# A nanobody on the strand and helix surface of arsenate reductase

The nanobody covered a patch of an alphaproteobacterial arsenate reductase formed by the N-terminus, several strands and adjoining helices. Hydrophobic side chains lay there among glutamines and glutamates.

Target sequence: MEYSLIYYPKCSTCVKGLALLHEHGMKPQLINYMTEGLSETQIAQIGRMIGSVRAIIREKTAIEKGVELDQSDDALIAAIVSDLSLLQRPILIKVDEAIVGRPIEAMLALK

Starting nanobody: QVQLVESGGGLVQAGGSLRLSCAASGRTSSLNASGWFRQAPGKEREFVAAILHNIGFTYYADSVKGRFTISRDNAKNTVYLQMNSLKPEDTAVYYCAARSDPTGIPRTPEDYDYWGQGTQVTVSS

This is the structural model for those sequences.
Amino acid sequence: MEYSLIYYPKCSTCVKGLALLHEHGMKPQLINYMTEGLSETQIAQIGRMIGSVRAIIREKTAIEKGVELDQSDDALIAAIVSDLSLLQRPILIKVDEAIVGRPIEAMLALK
Amino acid sequence: QVQLVESGGGLVQAGGSLRLSCAASGRTSSLNASGWFRQAPGKEREFVAAILHNIGFTYYADSVKGRFTISRDNAKNTVYLQMNSLKPEDTAVYYCAARSDPTGIPRTPEDYDYWGQGTQVTVSS
């Protein structure tokens, strides 16, 4: 009950990551951010928990879409809100700590 | 076993404000989400707001966005619904709900395991 997972069910890394978490007895609350959306406040909170807004951006996708990565955190957050495909996933959250699941094994550090 | 007790309902003029409380007792550490629902006479119970306990994310029905705020005091195991700019259409019995199932965002009554008794909110013109 103490975990939340920001994930997208059509992302293979998210599916594999969730299976790995289940194998280790972790049962996160699932947040399908593509269907539920995310606000600027929510994205900012995730960025603070990770310690970097830049770290929650899919860089290749951002480059393909012409999004400048050297923008301020506020500008990057606004870009993610406008196009949730820019958000890196999965993200495992335990209270005030978060880890991007790339590789998926990194999330086990929050066990 | 979890018990939920609502309070704070009553009669208020249109444009006014009211704060509902929902105190949880029992085995509350397994809960991962709380919500508010309402039911007007002759209508089905409808979603109002939800809060995820771990991450604090909140969700609202379109009809209450910008007017209602759900919040939670973790230390008191109490969930609140601040209702501002009330309209006669907000008149209903308001129910607190909670759940322990970790899947999804709980937006329907079937998503919740525990329910309060309900508290009447009446908004007069």
């Amino acid at each position: 009950m103490e975990y939340s997972l920001i994930y997208y069910p059509k992302c293979s890394t998210c599916v594999k990551g969730l299976a790995l978490l289940h194998e280790h007895g972790m049962k996160p609350q699932l947040i399908n951010y593509m269907t539920e959306g995310l606000s600027e406040t929510q994205i900012a909170q995730i960025g603070r928990m990770i310690g970097s807004v830049r770290a929650i951006i899919r860089e290749k996708t951002a480059i393909e879409k012409g999004v400048e990565l050297d923008q301020s955190d506020d500008a990057l957050i606004a870009a993610i809100v406008s196009d949730l495909s820019l958000l890196q996933r999965p993200i495992l959250i335990k209270v005030d700590e978060a880890i991007v699941g790339r590789p998926i094994e990194a999330m086990l550090a929050l066990k | 076993q979890v018990q939920l007790v609502e309070s704070g309902g009553g009669l208020v003029q249109a444009g006014g404000s009211l704060r509902l409380s929902c105190a949880a007792s029992g085995r509350t550490s397994s809960l991962n989400a709380s919500g508010w629902f309402r039911q007007a006479p002759g209508k089905e119970r409808e979603f109002v707001a939800a809060i995820l306990h771990n991450i604090g994310f909140t969700y609202y029905a379109d009809s209450v966005k910008g007017r209602f705020t759900i919040s939670r005091d973790n230390a008191k195991n109490t969930v609140y619904l601040q209702m501002n700019s009330l309209k006669p259409e907000d008149t209903a019995v308001y129910y607190c709900a909670a759940r322990s199932d970790p899947t999804g965002i709980p937006r329907t009554p079937e998503d919740y395991d525990y329910w309060g008794q309900g508290t009447q909110v009446t908004v007069s013109s």

All structures and outcomes here came from computer prediction rather than measurement, and real binding may differ. Numbering ran sequentially along each chain, with no antibody scheme. Each mutant was made from, and compared with, the best nanobody so far, called the incumbent.

## CDR3 and CDR2 around the target's Ile31 and Glu36

The first mutant carried p.Pro106Arg, replacing a CDR3 proline that had no steady contact with the target. The result was a predicted loss. The mutant could not be placed on the target with confidence, so no contacts were available to explain it, and the starting design remained the incumbent.

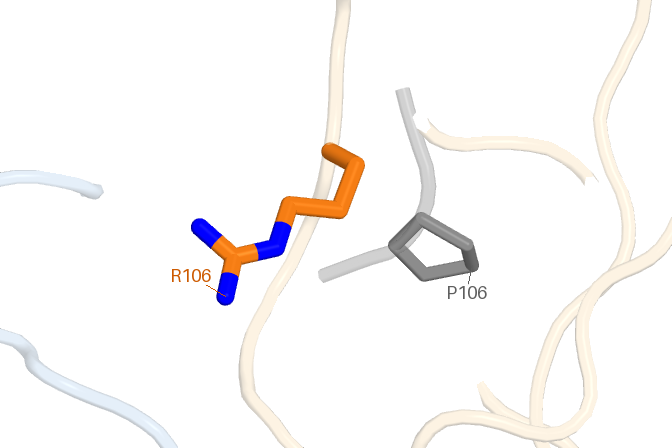
The p.Pro106Arg site, with the old side chain gray and the new one orange; target residues, blue in the close-ups, are too distant to appear here. Only one of the repeated predictions is pictured each time, with dashes for its possible hydrogen bonds; a bond that most other predictions lack is treated as absent in the text.

The second combined p.Phe57Asn, p.Pro102Gln, p.Gly104Gln and p.Arg107Tyr. Phe57 had rested on the target's Ile31, Leu38, Gln42 and Ile46, and Pro102 had shared a backbone hydrogen bond with its Leu30. Gly104 had grazed the target's Gln29 and Leu30, while Arg107 had formed a salt bridge with its Glu36. A large predicted loss followed, with no reliable binding arrangement. Removing both an aromatic anchor and a charge pair was plausibly costly, though no single mutation could be blamed.

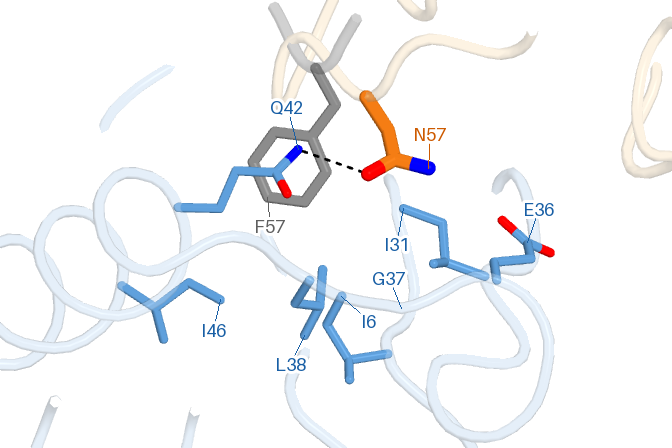
The p.Phe57Asn site with the target's Ile6, Ile31, Leu38, Gln42 and Ile46.

Next, p.Leu52Ile and p.Arg99Gln were joined with p.Pro106Arg. Leu52 had lain against the target's Gln29 and Ile31, Arg99 had brushed that same Gln29, and Pro106 had made no lasting contact. This mutant brought a large predicted gain and became the incumbent.

Ile52 kept the packing on the target's Ile31, and Gln99 had no steady partner. Arg106 hydrogen-bonded to the backbone of the target's Leu30 and engaged its Glu36 through both a backbone hydrogen bond and a salt bridge, while Arg107 lost its own bridge. The binder's Thr58 gained a backbone hydrogen bond to the target's Gln42, and Tyr59 packed on Glu36. Hydrogen bonds from Asn54 to the target's Val95 and from Ile55 to its Gln45 disappeared. Since p.Pro106Arg alone had fared worse, the arginine probably needed one or both companion mutations to be useful.

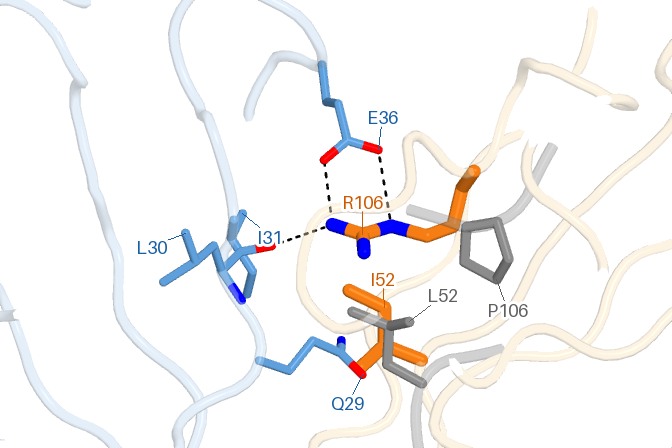
The p.Leu52Ile and p.Pro106Arg sites with the target's Gln29, Leu30, Ile31 and Glu36.

## CDR1 and the target's N-terminus

In CDR1, p.Asn32Gly removed a side chain that had packed against the target's Met1 and Gln29. The outcome was a predicted gain, and the glycine was carried forward. It only skimmed those residues, but the binder's Ser29 acquired a backbone hydrogen bond with Met1. The extra room or flexibility may have let the loop settle against the N-terminus.

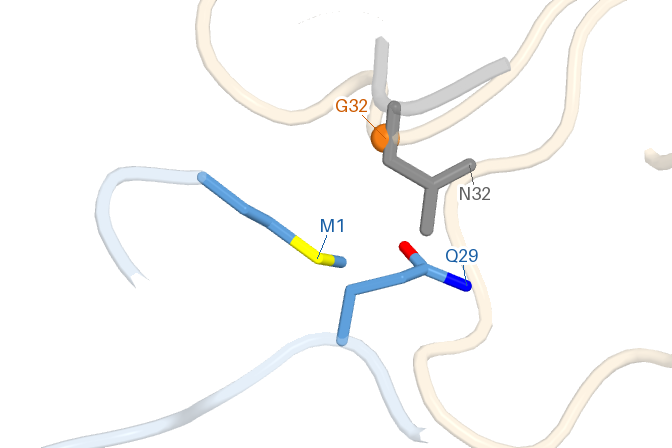
The p.Asn32Gly site beside the target's Met1 and Gln29.

## The center and rim of the interface

The mutation p.Ile105Gln put an amide in place of a CDR3 side chain that had leaned on the target's Glu36. The prediction was essentially unchanged, and the incumbent stayed. Gln105 lightly touched the target's Asn32, Thr35 and Glu36, while Phe57 lost its packing on the target's Ile31. This rim position apparently did not require a hydrophobic residue.

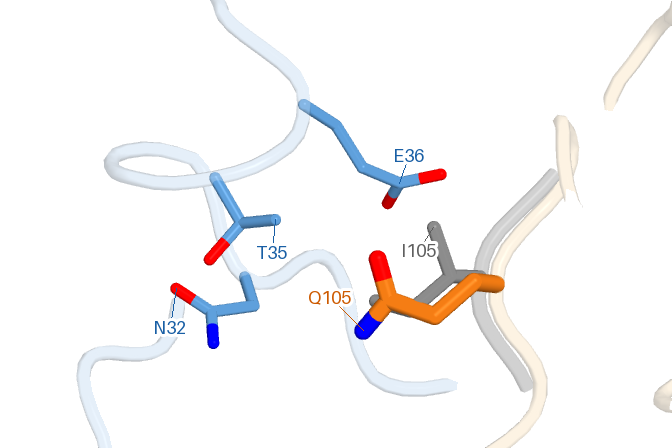
The p.Ile105Gln site near the target's Asn32, Thr35 and Glu36.

Another mutant combined p.Ala33Asp, p.Ile52Glu, p.Ile55Ala and p.Tyr59Phe. Ile52 had packed on the target's Ile31, and Ile55 on its Ser4 and Ile93. Ala33 had just reached the target's Gln29, and Tyr59 had then only brushed its Ile31, Glu36 and Gly37. The predicted loss was large, and no dependable complex emerged. A carboxylate beside a hydrophobic partner and a shortened side chain at 55 were both plausible causes.

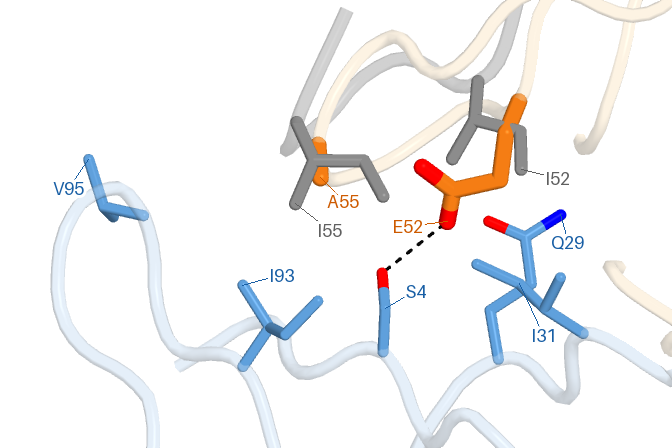
The p.Ile52Glu and p.Ile55Ala sites with the target's Ser4, Gln29, Ile31, Ile93 and Val95.

The set p.Ile52Tyr, p.Asn54Met, p.Ile105Asn and p.Arg106Tyr spanned CDR2 and CDR3. Ile52 had contacted the target's Ile31, and Asn54 had hydrogen-bonded to its Ser4 and Glu2 backbone. Ile105 had packed on the target's Glu36, and Arg106 had linked that glutamate to the Leu30 backbone. Together the mutations produced a large predicted loss.

Tyr52 packed on the target's Gln29 and Ile31 and hydrogen-bonded to Glu36, and Tyr59 bonded to the target's Gly37 backbone. However, Met54 merely grazed the N-terminal residues, and Asn105 had no steady contact. Tyr106 packed on Glu36 and bonded to its backbone, but could not form a salt bridge. The new contacts seemingly failed to replace the polar ones surrendered.

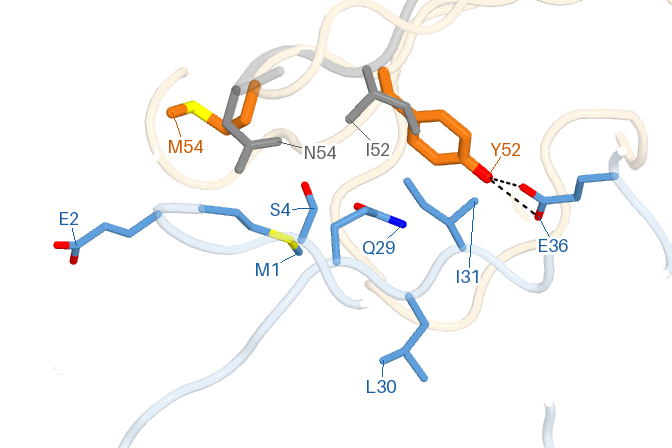
The p.Asn54Met and p.Ile52Tyr sites with the target's Met1, Glu2, Ser4, Gln29, Ile31 and Glu36.

The mutations p.His53Trp, p.Thr103Glu, p.Thr108Arg and p.Pro109Leu fell at the periphery. Thr103 had skimmed the target's Leu30, and the other residues had no regular partner. A predicted gain made this mutant the incumbent, with all four mutations retained. Glu103 still skimmed Leu30, Arg108 just reached the target's Thr35, and Trp53 and Leu109 made no steady contact. These contacts did not explain the gain.

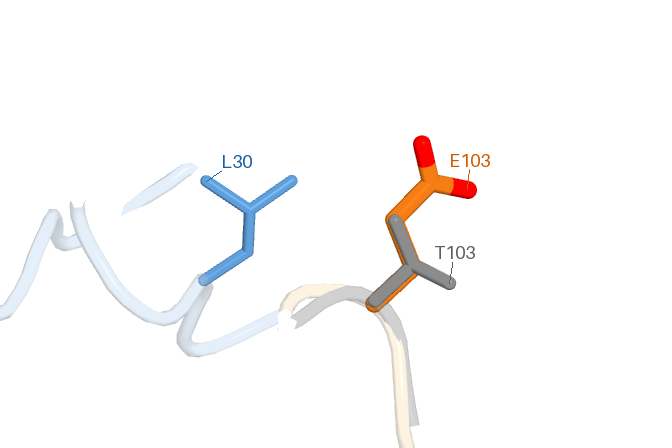
The p.Thr103Glu site beside the target's Leu30.

## CDR3 along the target's Leu30 and Glu36

On its own, p.Arg106Ile replaced the arginine that bonded to the target's Leu30 backbone and paired with its Glu36. This gave a large predicted loss. Ile106 packed on Glu36 and kept the backbone hydrogen bond, but the salt bridge and the link to Leu30 were gone. Arg107 resumed its bridge to Glu36 without rescuing the design, suggesting that the reach and placement of Arg106 mattered beyond its charge.

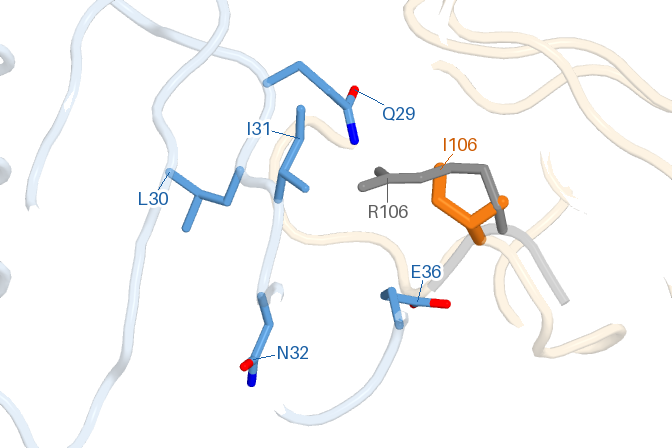
The p.Arg106Ile site with the target's Gln29, Leu30, Ile31, Asn32 and Glu36.

The next mutant carried p.Ser29Val, p.Ser30Asn and p.Gly104Asp. Ser29 had shared a backbone hydrogen bond with the target's Met1, Ser30 had brushed that methionine, and Gly104 had lain lightly against the target's Leu30. The predictions showed a large loss and no trustworthy placement. Larger side chains may have crowded the target or reshaped the loops, but their effects could not be separated.

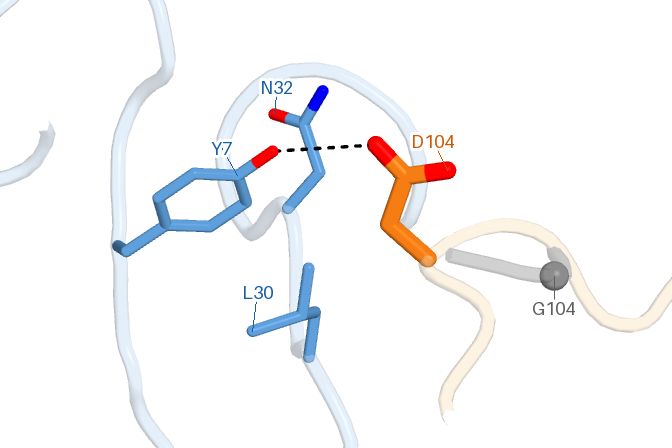
The p.Gly104Asp site near the target's Tyr7, Leu30 and Asn32.

Then came p.Ile55Leu, p.Glu103Ile, p.Gly104Arg and p.Arg106Gln. Ile55 had packed on the target's Ser4 and Ile93 and made a backbone hydrogen bond to its Gln45. Glu103 and Gly104 had grazed the target's Leu30, and Arg106 had bridged Leu30 and Glu36. A large loss was predicted, with the complex left uncertain. Removing Arg106 may have been enough, given the result with isoleucine there.

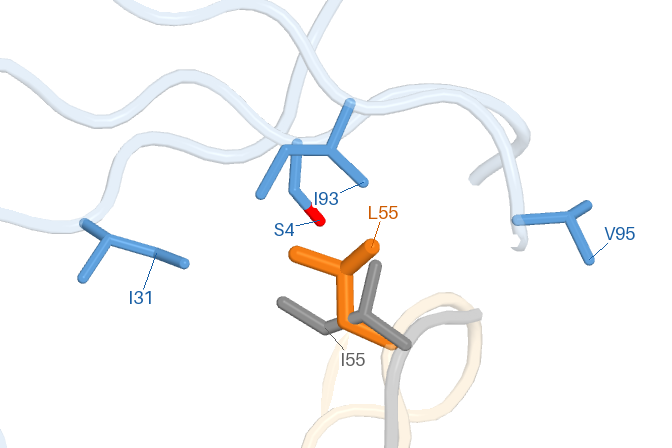
The p.Ile55Leu mutation, overlaid on the incumbent's pose, with the target's Ser4, Ile31, Ile93 and Val95.

## CDR2 at the target's hydrophobic patch

The mutations p.Ser29Leu, p.Gly32Met, p.Phe57Met and p.Tyr59Asn were made together. Ser29 had bonded to the target's Met1, and Gly32 had skimmed its Met1 and Gln29. Phe57 had nestled among the target's Ile31, Leu38, Gln42, Gln45 and Ile46, with Tyr59 on its Glu36. The mutant showed a large predicted loss and had no convincing docked position. Added bulk in CDR1 and the removal of aromatic rings from CDR2 could each have contributed.

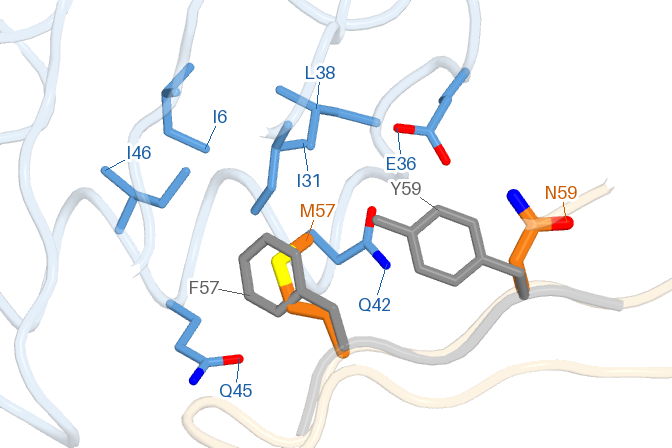
The p.Phe57Met and p.Tyr59Asn mutations, overlaid on the incumbent's pose, with the target's Ile31, Glu36, Leu38, Gln42, Gln45 and Ile46.

The single mutation p.Phe57Gln exchanged the ring in that same pocket for an amide. A large predicted loss resulted. Gln57 packed on the target's Gln42 and hydrogen-bonded to it and to the backbone of Glu36 and Gly37, but left the hydrophobic residues. Nearby, Asn54 lost its bond to the target's Glu2, and Ile55 lost its Ser4 packing and Gln45 bond. The ring probably both covered the nonpolar patch and positioned the rest of CDR2, which new hydrogen bonds could not do.

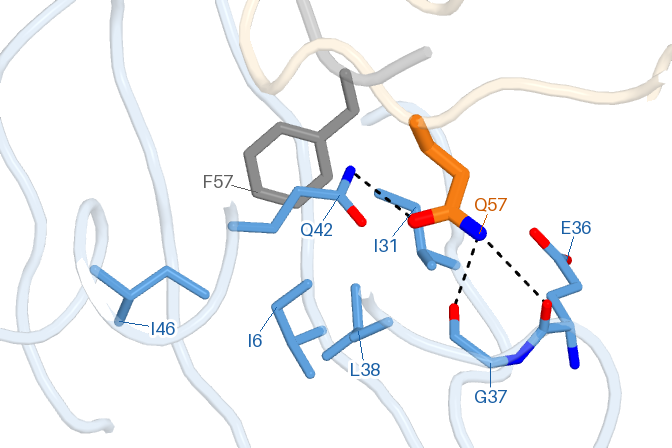
The p.Phe57Gln site with the target's Ile6, Ile31, Glu36, Gly37, Leu38, Gln42 and Ile46.

## The flanking contacts of CDR1 and CDR3

With p.Ile105Pro, proline replaced the isoleucine resting on the target's Glu36. The predicted loss was large. Pro105 scarcely reached Glu36, and Phe57 no longer packed on the target's Gln45. Because glutamine had been tolerated with similarly light contact, the likelier cause was proline's constraint on the backbone next to Arg106.

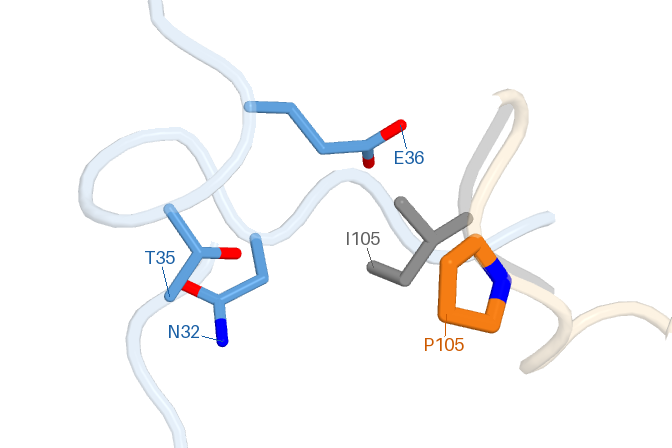
The p.Ile105Pro site near the target's Asn32, Thr35 and Glu36.

A further mutant combined p.Leu31Asp, p.Asn54Ala and p.Arg108Thr. Leu31 had shared a backbone hydrogen bond with the target's Met1, Asn54 had bonded to its Glu2 and Ser4, and Arg108 had brushed its Thr35. These changes amounted to a large predicted loss. Asp31 sat near the like charge of Glu2, Ala54 only packed on that glutamate, and Thr108 had no steady contact. Ser29 and Pro102 lost their contacts with Met1, and Ile55 its bond to the target's Gln45. Repulsion and missing hydrogen bonds probably loosened this edge.

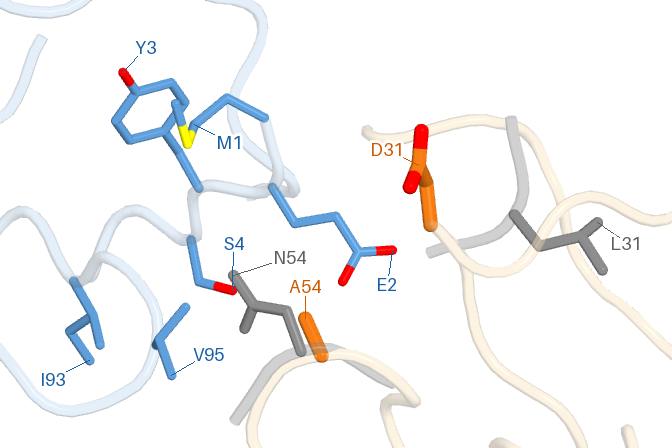
The p.Asn54Ala and p.Leu31Asp sites with the target's Met1, Glu2, Tyr3, Ser4, Ile93 and Val95.

The combination of p.Gly32Ser, p.Ser100Lys, p.Ile105Arg and p.Arg106Leu touched both flanks. Gly32 had grazed the target's Met1 and Gln29, and Ser100 its Met1. Ile105 had packed on the target's Glu36, and Arg106 had tied Glu36 to Leu30. The outcome was a large predicted loss.

Ser32 packed on Met1 and hydrogen-bonded to Gln29, but the binder's Leu31 lost its bond to Met1, and Phe57 its packing on the target's Gln45. Lys100 and Arg105 found no steady partner, and Leu106 only brushed Gln29 and Glu36. Arg107 again took up the salt bridge, yet positive charges elsewhere apparently could not substitute for Arg106.

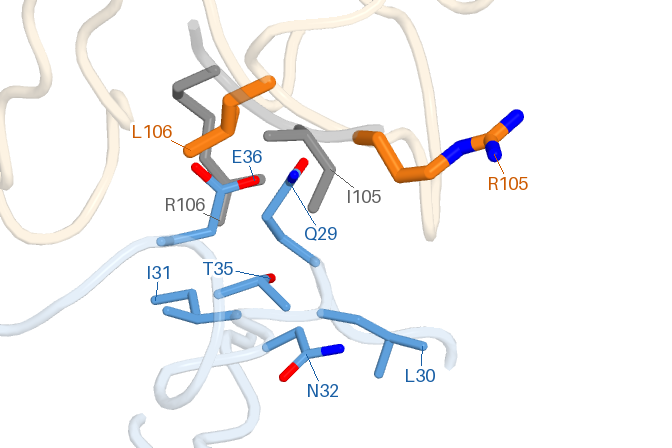
The p.Arg106Leu and p.Ile105Arg sites with the target's Gln29, Leu30, Ile31, Asn32, Thr35 and Glu36.

## The interface as a whole

The best design was the incumbent carrying p.Asn32Gly, p.Leu52Ile, p.His53Trp, p.Arg99Gln, p.Thr103Glu, p.Pro106Arg, p.Thr108Arg and p.Pro109Leu. It showed a large predicted gain over the start, and its interface was modelled with confidence.

Final nanobody: QVQLVESGGGLVQAGGSLRLSCAASGRTSSLGASGWFRQAPGKEREFVAAIIWNIGFTYYADSVKGRFTISRDNAKNTVYLQMNSLKPEDTAVYYCAAQSDPEGIRRRLEDYDYWGQGTQVTVSS

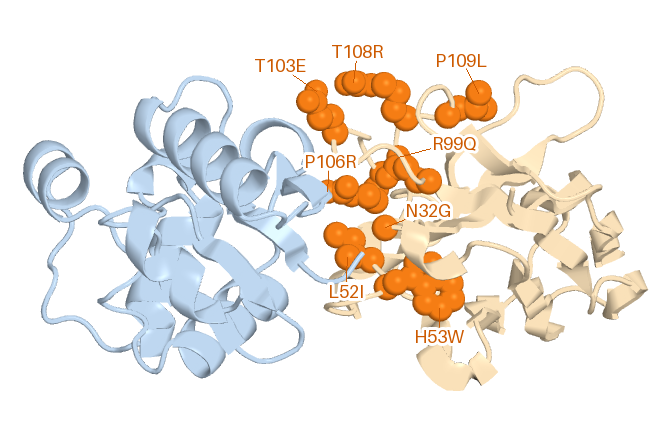
The final complex, with the target pale blue, the nanobody pale orange and side chains that differ from the start as orange spheres.

The predictions favored a hydrophobic CDR2, with Phe57 in the pocket around the target's Ile31, Leu38 and Ile46, flanked by Ile52 on Ile31 and Ile55 on Ile93. In that setting they favored arginine at binder position 106, spanning the target's Leu30 backbone and Glu36. Single mutations supported Phe57 and Arg106 most directly, along with glycine at 32, which seemed to help the CDR1 backbone meet the target's Met1. The favored design also kept Asn54 bonded to the target's Glu2 and Ser4, Tyr59 on its Glu36, and the Pro102 backbone paired with its Leu30.

Binder position 105 accepted isoleucine or glutamine, but the predictions disfavored proline there, an amide at 57 and the removal of Arg106 once it was established. Evidence from combined mutations also argued, less firmly, against acidic residues at binder positions 31 and 52 and side chains larger than glycine at 104.